# Fitting a minibinder to a Methanococcales helicase

The target is a putative helicase from Methanococcales, or possibly one domain of it: MKNDYQRIVYAKYLELKRKLDRKPNRVEMFEYLMKERIYPKIKNTKYNPLRNYLGFLEKYNELSEEEKEVKEIAGDFLNMLERTKMTKSYKIPLLMTFIKGDRIVQCVSEDEIYESFKNFYNNPKYAIDMKRHKTTKDFRNWSKKEYIKLAKENPIKYLLKTEGIYFKMEGSYFCLTERLKPVLDNKIFVEHYNDILEFRCHEYFECRDLL

The starting minibinder has 66 residues: MSLREKLDGMSRAEQIAFLKEFFKERGDIEYLMILDDIADDINKDGSARSYANLDALIDAVVDDSQ

Structure prediction before any mutation:
């Protein structure tokens, strides 16, 4: 592919930054690139800035000093969240479980995971991912047992196997590893964590024509 | 011919074999693990759940390939 997508993406970033009168987040950039009919053309290419947004911002000297600190400690983790595979949407409510207000908690219980899944799929917009398959279409009648079985057999299992540097089990608790502890209360990290999960949620449902 | 159209023209066994090579070539380790689990489930009982999981994987790989 020609170098014009690199220039086009950066031009769209600057357009959006000017319209917002501030630096766009990933969700805003995604929605703008979708509106401009660019995202489908770059989604799976090296030109997709949303697979490494802090790296994209660094390249163009757009990082704040606070973001440089976060990138140094947790940039690879945020990049993993931007790239992690999603056959279904299950990683989204799982990873959202770690968000507690303005902080990211280290460990989450089975009750918290259950509540996150239940709340997420109670939204009709996201429920379509459960309804479209026979094995999960009865989810409205599920209890904690069924949700925790799903979480353990799919997103938890695959995150532990592929991302064990960031995730571990401590008894029944699903946990972030100690390498992330310095950023869990960092306002900028929490903002980027939230932004990524919102972006991946929008991407999953919009690009698969489920909305 | 799109990836979706190619996969739709295959038997289930052909889809699994194709995807195994497709993921190996791209280094998609997580998708390989998921495919292996699906194939094992199909060999064990051939359930509607096993085939629904294959369809979900196909949906994901088609989306990731566009």

The site is rich in positive charge. The binder's helix 3 and the loop before it face the target's Lys85, Lys91, Lys157, Tyr158 and Lys161, while helix 4 runs past the target's Thr87, Lys88 and Arg132 toward Lys43 and Arg208.

Nothing here is measured: all structures and effects on binding are a model's predictions. Each candidate is compared with its parent, the best design so far, and mutations carry forward only when a candidate becomes the new parent.

## Across the two helices

The first candidate is E30K+L57Y. The binder's Glu30 forms a salt bridge with target Lys91 and rests against Lys85, Tyr158 and Thr162, while its Leu57 only grazes target Thr87. This variant is predicted to bind far less strongly, and the model cannot place it reliably. A lysine among lysines plausibly trades attraction for repulsion, though both mutations may contribute.

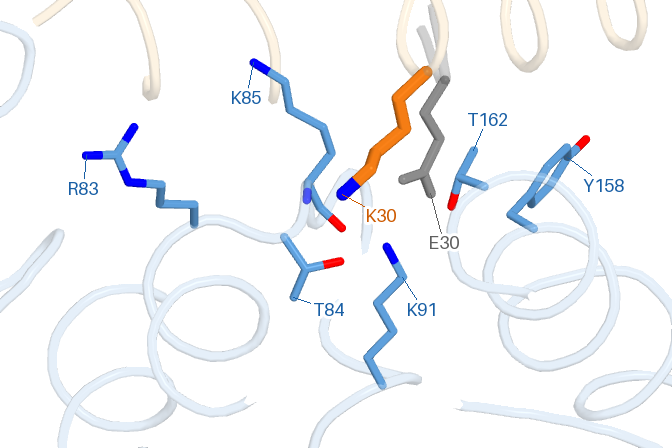
E30K is overlaid on the parent's pose near target Lys85, Lys91 and Tyr158, with the old side chain gray, the new one orange and target residues blue. Only one of the repeated predictions is pictured each time, with dashes for its possible hydrogen bonds; a bond that most other predictions lack is treated as absent in the text.

A60S+Q66E changes an alanine lying against target Thr87 and a terminal glutamine whose backbone hydrogen-bonds to target Asn44. The predicted effect on binding is unfavorable. With no dependable structure and two mutations at once, the cause stays open.

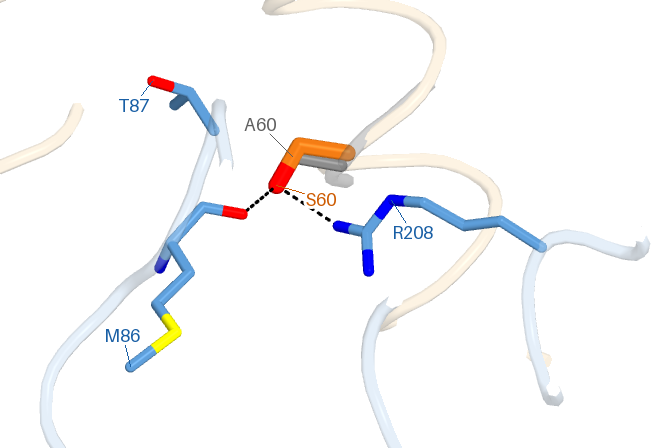
A60S is shown with target Met86, Thr87 and Arg208.

M33E replaces a methionine nestled against the target's Tyr158 and Lys161. The model expects binding to fall sharply and finds no convincing arrangement. Even near a lysine, a carboxylate may be a poor substitute for nonpolar contact with a ring and the lysine's hydrocarbon stem.

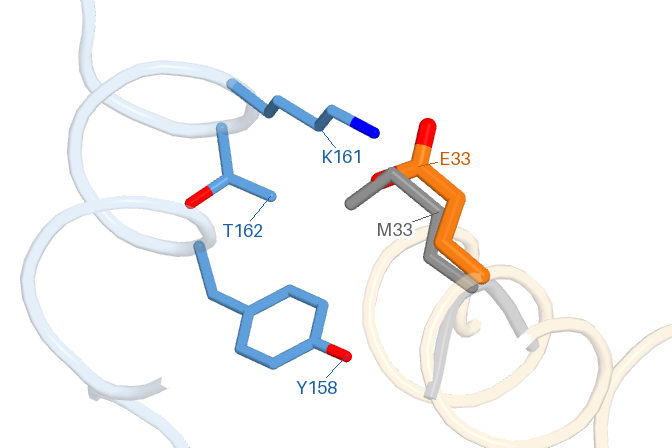
M33E is overlaid on the parent's pose beside target Tyr158, Lys161 and Thr162.

D28Y+D63S removes two binder aspartates: Asp28 pairs with target Lys85, and Asp63 pairs with target Lys43 while touching Arg208. The variant is expected to bind much less strongly. Its placement is uncertain; losing two salt bridges could explain the drop, but neither mutation can be singled out.

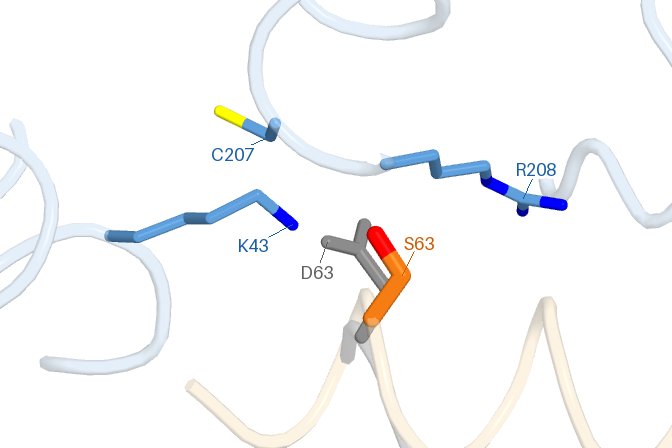
D63S is overlaid on the parent's pose near target Lys43, Cys207 and Arg208.

L57Y alone changes the leucine that brushes target Thr87. Its computed effect on binding is unfavorable, and no reliable complex emerges. So faint a contact explains little, although the larger ring might disturb the binder's own packing. The steeper loss with E30K+L57Y suggests that E30K does harm of its own.

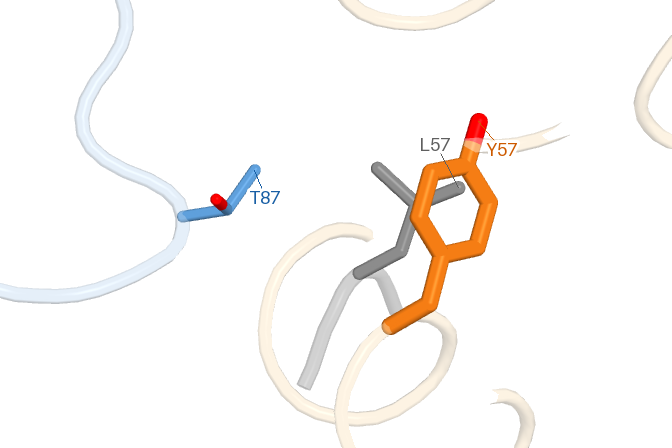
L57Y appears beside target Thr87.

## The middle of helix 4

A56D+D59E alters the binder's Ala56, which sits against target Lys88, and its Asp59, which forms a salt bridge with target Arg132. The model expects binding to rise, and this candidate becomes the parent. Asp56 gains a salt bridge to Lys88, contact with target His133 and a hydrogen bond to target Thr135, while Glu59 keeps the Arg132 bridge. The added charge pair is a likely benefit, though this comparison cannot separate the mutations.

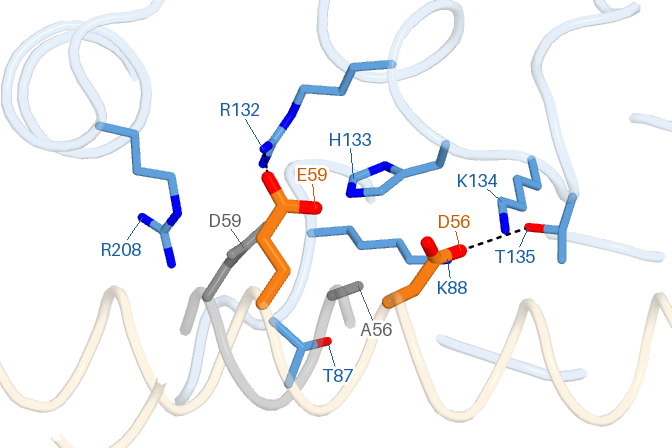
A56D+D59E is shown with target Lys88, Arg132, His133 and Thr135.

D56H exchanges that aspartate, with its links to Lys88, His133 and Thr135, for histidine. The variant is predicted to bind less strongly. His56 touches and hydrogen-bonds to target His133, but this apparently cannot replace the salt bridge.

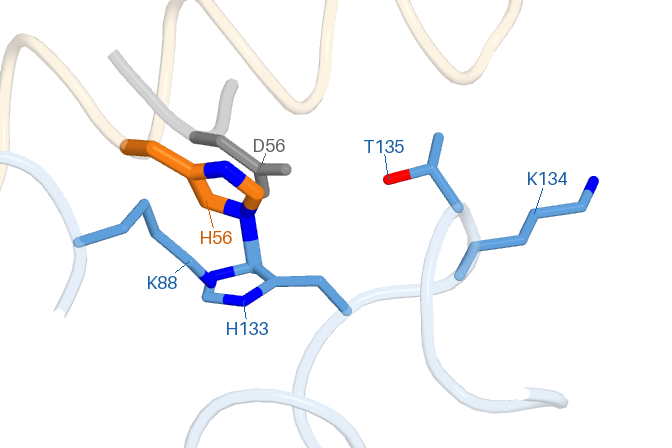
D56H appears among target Lys88, His133 and Thr135.

## Around target Tyr158 and Arg208

D37E lengthens a binder aspartate that forms a salt bridge with target Lys157 and a hydrogen bond with Tyr158. The predicted effect is strongly unfavorable, with no trustworthy structure to inspect. Since the charge is unchanged, the longer side chain may simply fit badly here.

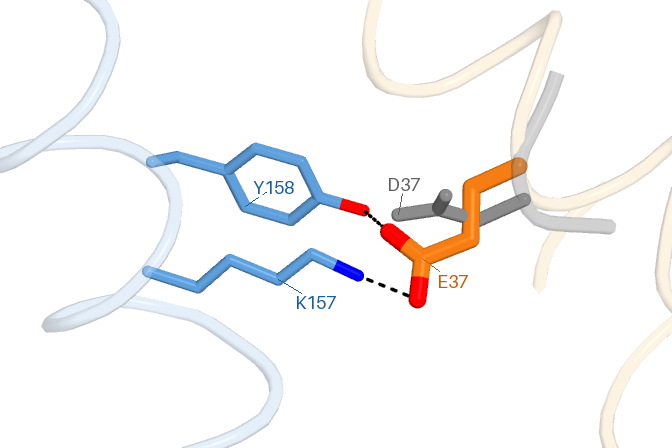
D37E is shown beside target Lys157 and Tyr158.

D63Y replaces an aspartate that, in the current parent, leans on target Arg208 and pairs with its charge. The model expects binding to strengthen, so the mutation joins the parent. Tyr63 lies against the target's Lys43, Cys207 and Arg208 and hydrogen-bonds to Glu203, while its backbone bonds to Lys43 and Asn44. A broad ring with a polar tip seems worth more here than the salt bridge.

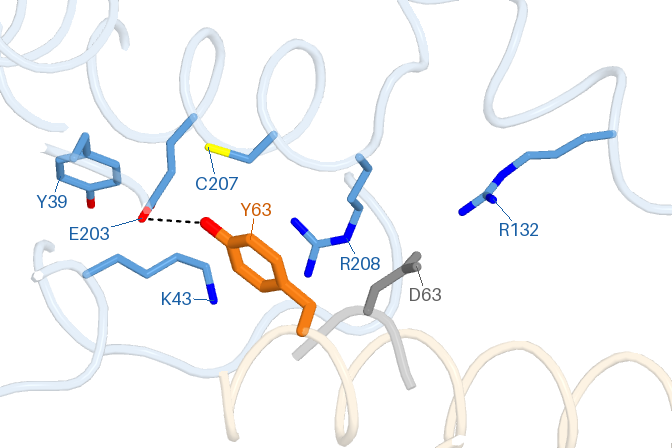
D63Y appears among target Lys43, Glu203, Cys207 and Arg208.

I34V trims one carbon from an isoleucine pressed against target Tyr158. This variant is expected to bind far less strongly. Val34 still touches the tyrosine, so the contacts alone do not explain the loss; a looser fit is one possibility.

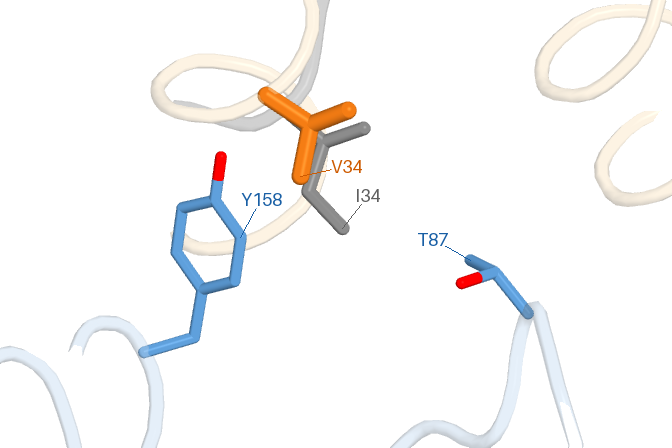
I34V is shown with target Thr87 and Tyr158.

## Along helix 4

D56A puts alanine in place of the aspartate that bridges to target Lys88 and, in this parent, hydrogen-bonds to His133. The computed effect on binding is unfavorable. Ala56 hardly reaches either residue. Because the binder's Glu59 stays, this comparison supports a contribution from Asp56 itself, probably through its charge.

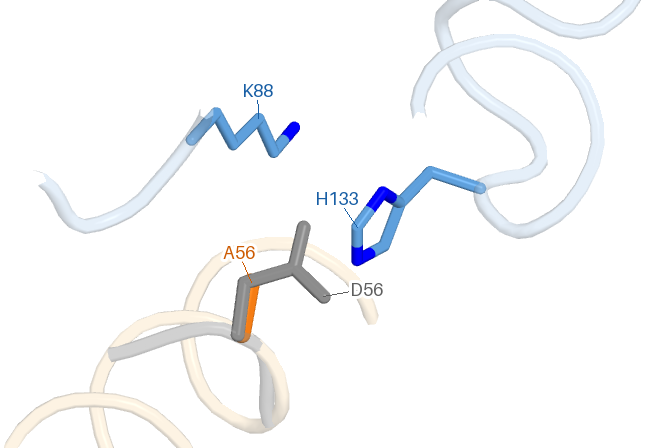
D56A appears beside target Lys88 and His133.

R49Y+Y63T changes an arginine touching target Thr135 and the tyrosine set against target Lys43, Cys207 and Arg208. The model expects binding to fall. Tyr49 touches target Lys134 and Thr135, but Thr63 keeps only a backbone bond to Asn44, and the binder's Met33 loses contact with target Thr162. The missing ring at 63 is a plausible cause, although R49Y may share the blame.

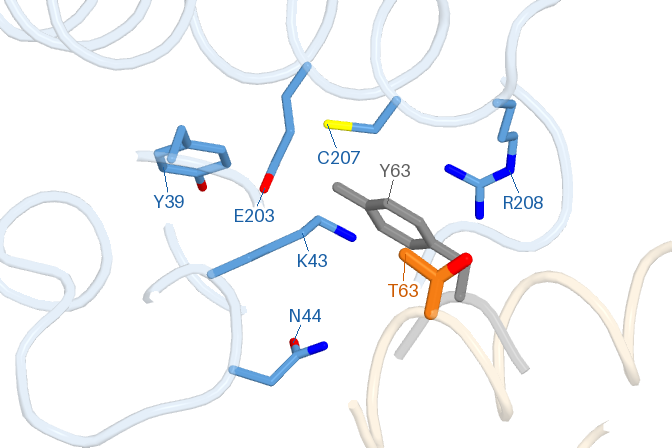
Y63T is shown with target Lys43, Asn44, Cys207 and Arg208.

Y63A removes the same ring, whose hydroxyl bonds to target Glu203, with no accompanying mutation. The variant is predicted to bind less strongly. Ala63 retains a backbone bond to Lys43 and contact with Arg208 but loses Cys207 and Glu203, suggesting that the tyrosine's reach matters.

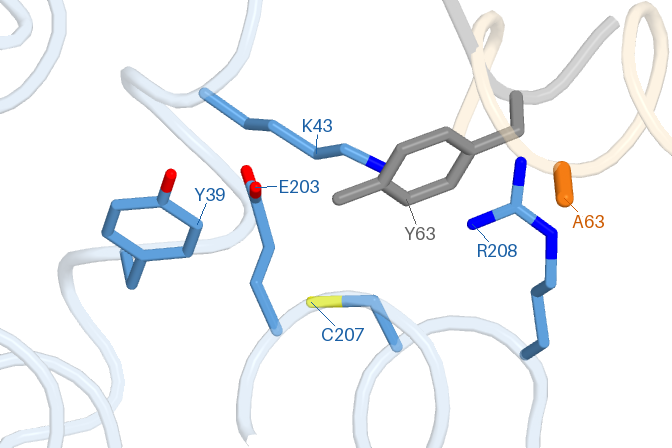
Y63A appears among target Lys43, Glu203, Cys207 and Arg208.

## The target's Lys85 loop and Tyr158 helix

E30V replaces the glutamate that pairs with target Lys91 and lies against Lys85, Tyr158 and Thr162. Its predicted effect is strongly unfavorable, and the binder's position becomes uncertain. Together with the earlier lysine substitution, this suggests that the spot needs a negative charge.

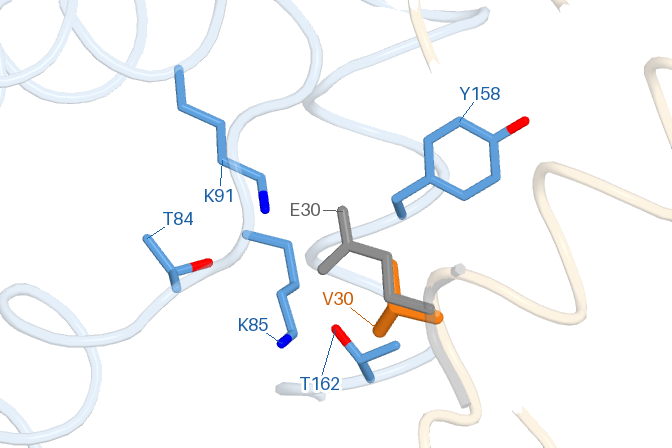
E30V is overlaid on the parent's pose near target Lys85, Lys91 and Thr162.

I34L moves a branch in the side chain that meets target Tyr158. The model expects binding to drop steeply and offers no reliable complex. With both leucine and valine faring badly, isoleucine's particular shape appears to matter beyond its hydrophobicity.

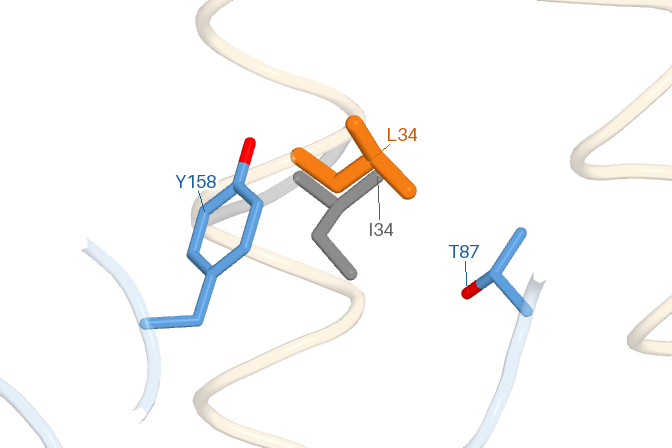
I34L is shown with target Thr87 and Tyr158.

A60Y+Y63W enlarges both the alanine against target Thr87 and the tyrosine against Lys43, Cys207 and Arg208. The variant is expected to bind much less strongly. Yet Tyr60 touches the target's Lys85, Met86, Thr87 and Arg208 and hydrogen-bonds to the Met86 backbone, while Trp63 keeps most of tyrosine's contacts but loses the Glu203 hydrogen bond. These contacts do not account for so large a loss, though crowding by two bulky rings might.

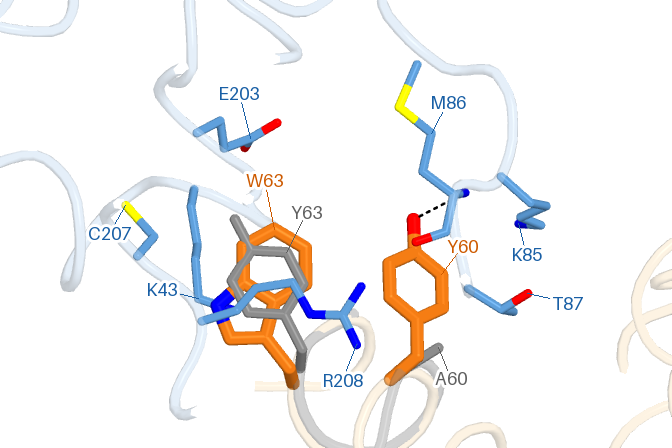
A60Y+Y63W appears with target Lys43, Met86, Thr87, Glu203 and Arg208.

D37V puts valine in place of the aspartate linked to target Lys157 and Tyr158. The predicted effect on binding is strongly favorable, and the mutation is kept. Val37 nestles against the target's Lys157, Tyr158 and Lys161, and the binder shifts. Its Glu30 gains hydrogen bonds to target Thr84 and the Lys85 backbone, though it nears the like-charged Glu163. Binder Glu30 and Met33 leave Tyr158, and binder Tyr31 leaves Thr87. A ring and two lysine stems seem to suit a compact nonpolar residue better than either acid, although the shift may also contribute.

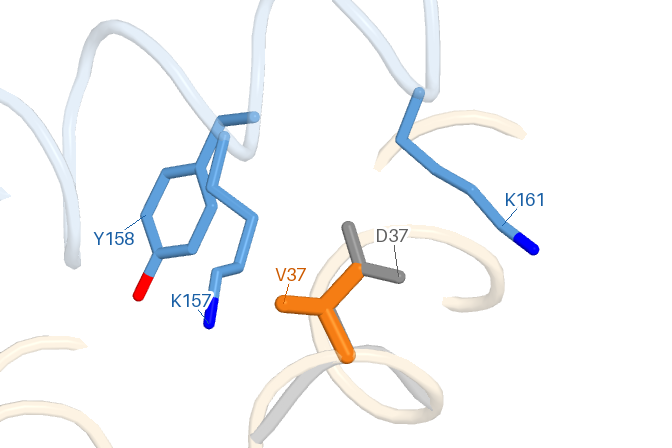
D37V is shown near target Lys157, Tyr158 and Lys161, with the old binder overlaid on the new pose.

## The whole interface

The best design carries D37V+A56D+D59E+D63Y. Its interface is modelled with confidence, and its predicted binding is far better than that of the start.

Its sequence is: MSLREKLDGMSRAEQIAFLKEFFKERGDIEYLMILDVIADDINKDGSARSYANLDDLIEAVVYDSQ

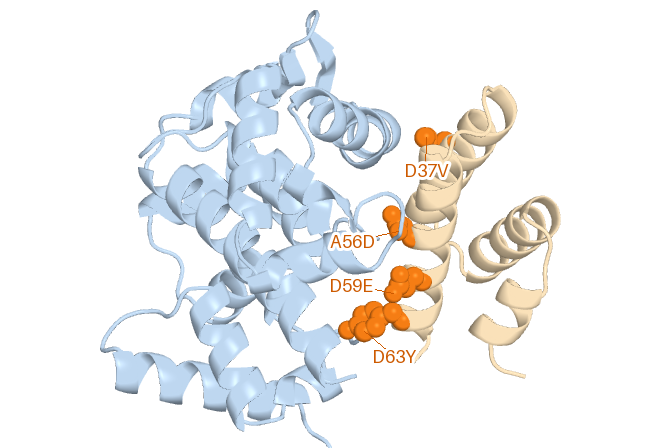
The whole complex shows the target in pale blue and the binder in pale orange, with side chains that differ from the start as orange spheres.

On helix 3, the predictions favor a closely fitted nonpolar patch facing the target's Lys157, Tyr158 and Lys161: methionine at binder position 33, isoleucine at 34 and valine at 37. They favor acids where these meet particular target charges, with Glu30 opposite Lys91 and Asp56 opposite Lys88. The binder's Asp28 and Glu59 also form salt bridges, to Lys85 and Arg132, though neither is tested alone. At 63 the predictions favor tyrosine, which in the best design hydrogen-bonds to target Lys43 and rests against Arg208 and Leu211.

They weigh against losing the acid at binder position 30 or 56, placing glutamate at 33 or 37, swapping Ile34 even for a close relative, and putting tyrosine at 57. Position 60 seems safest as alanine, on the evidence of double mutants only. For all its positive charge, this target is predicted to reward side-chain shape as well as charge pairing.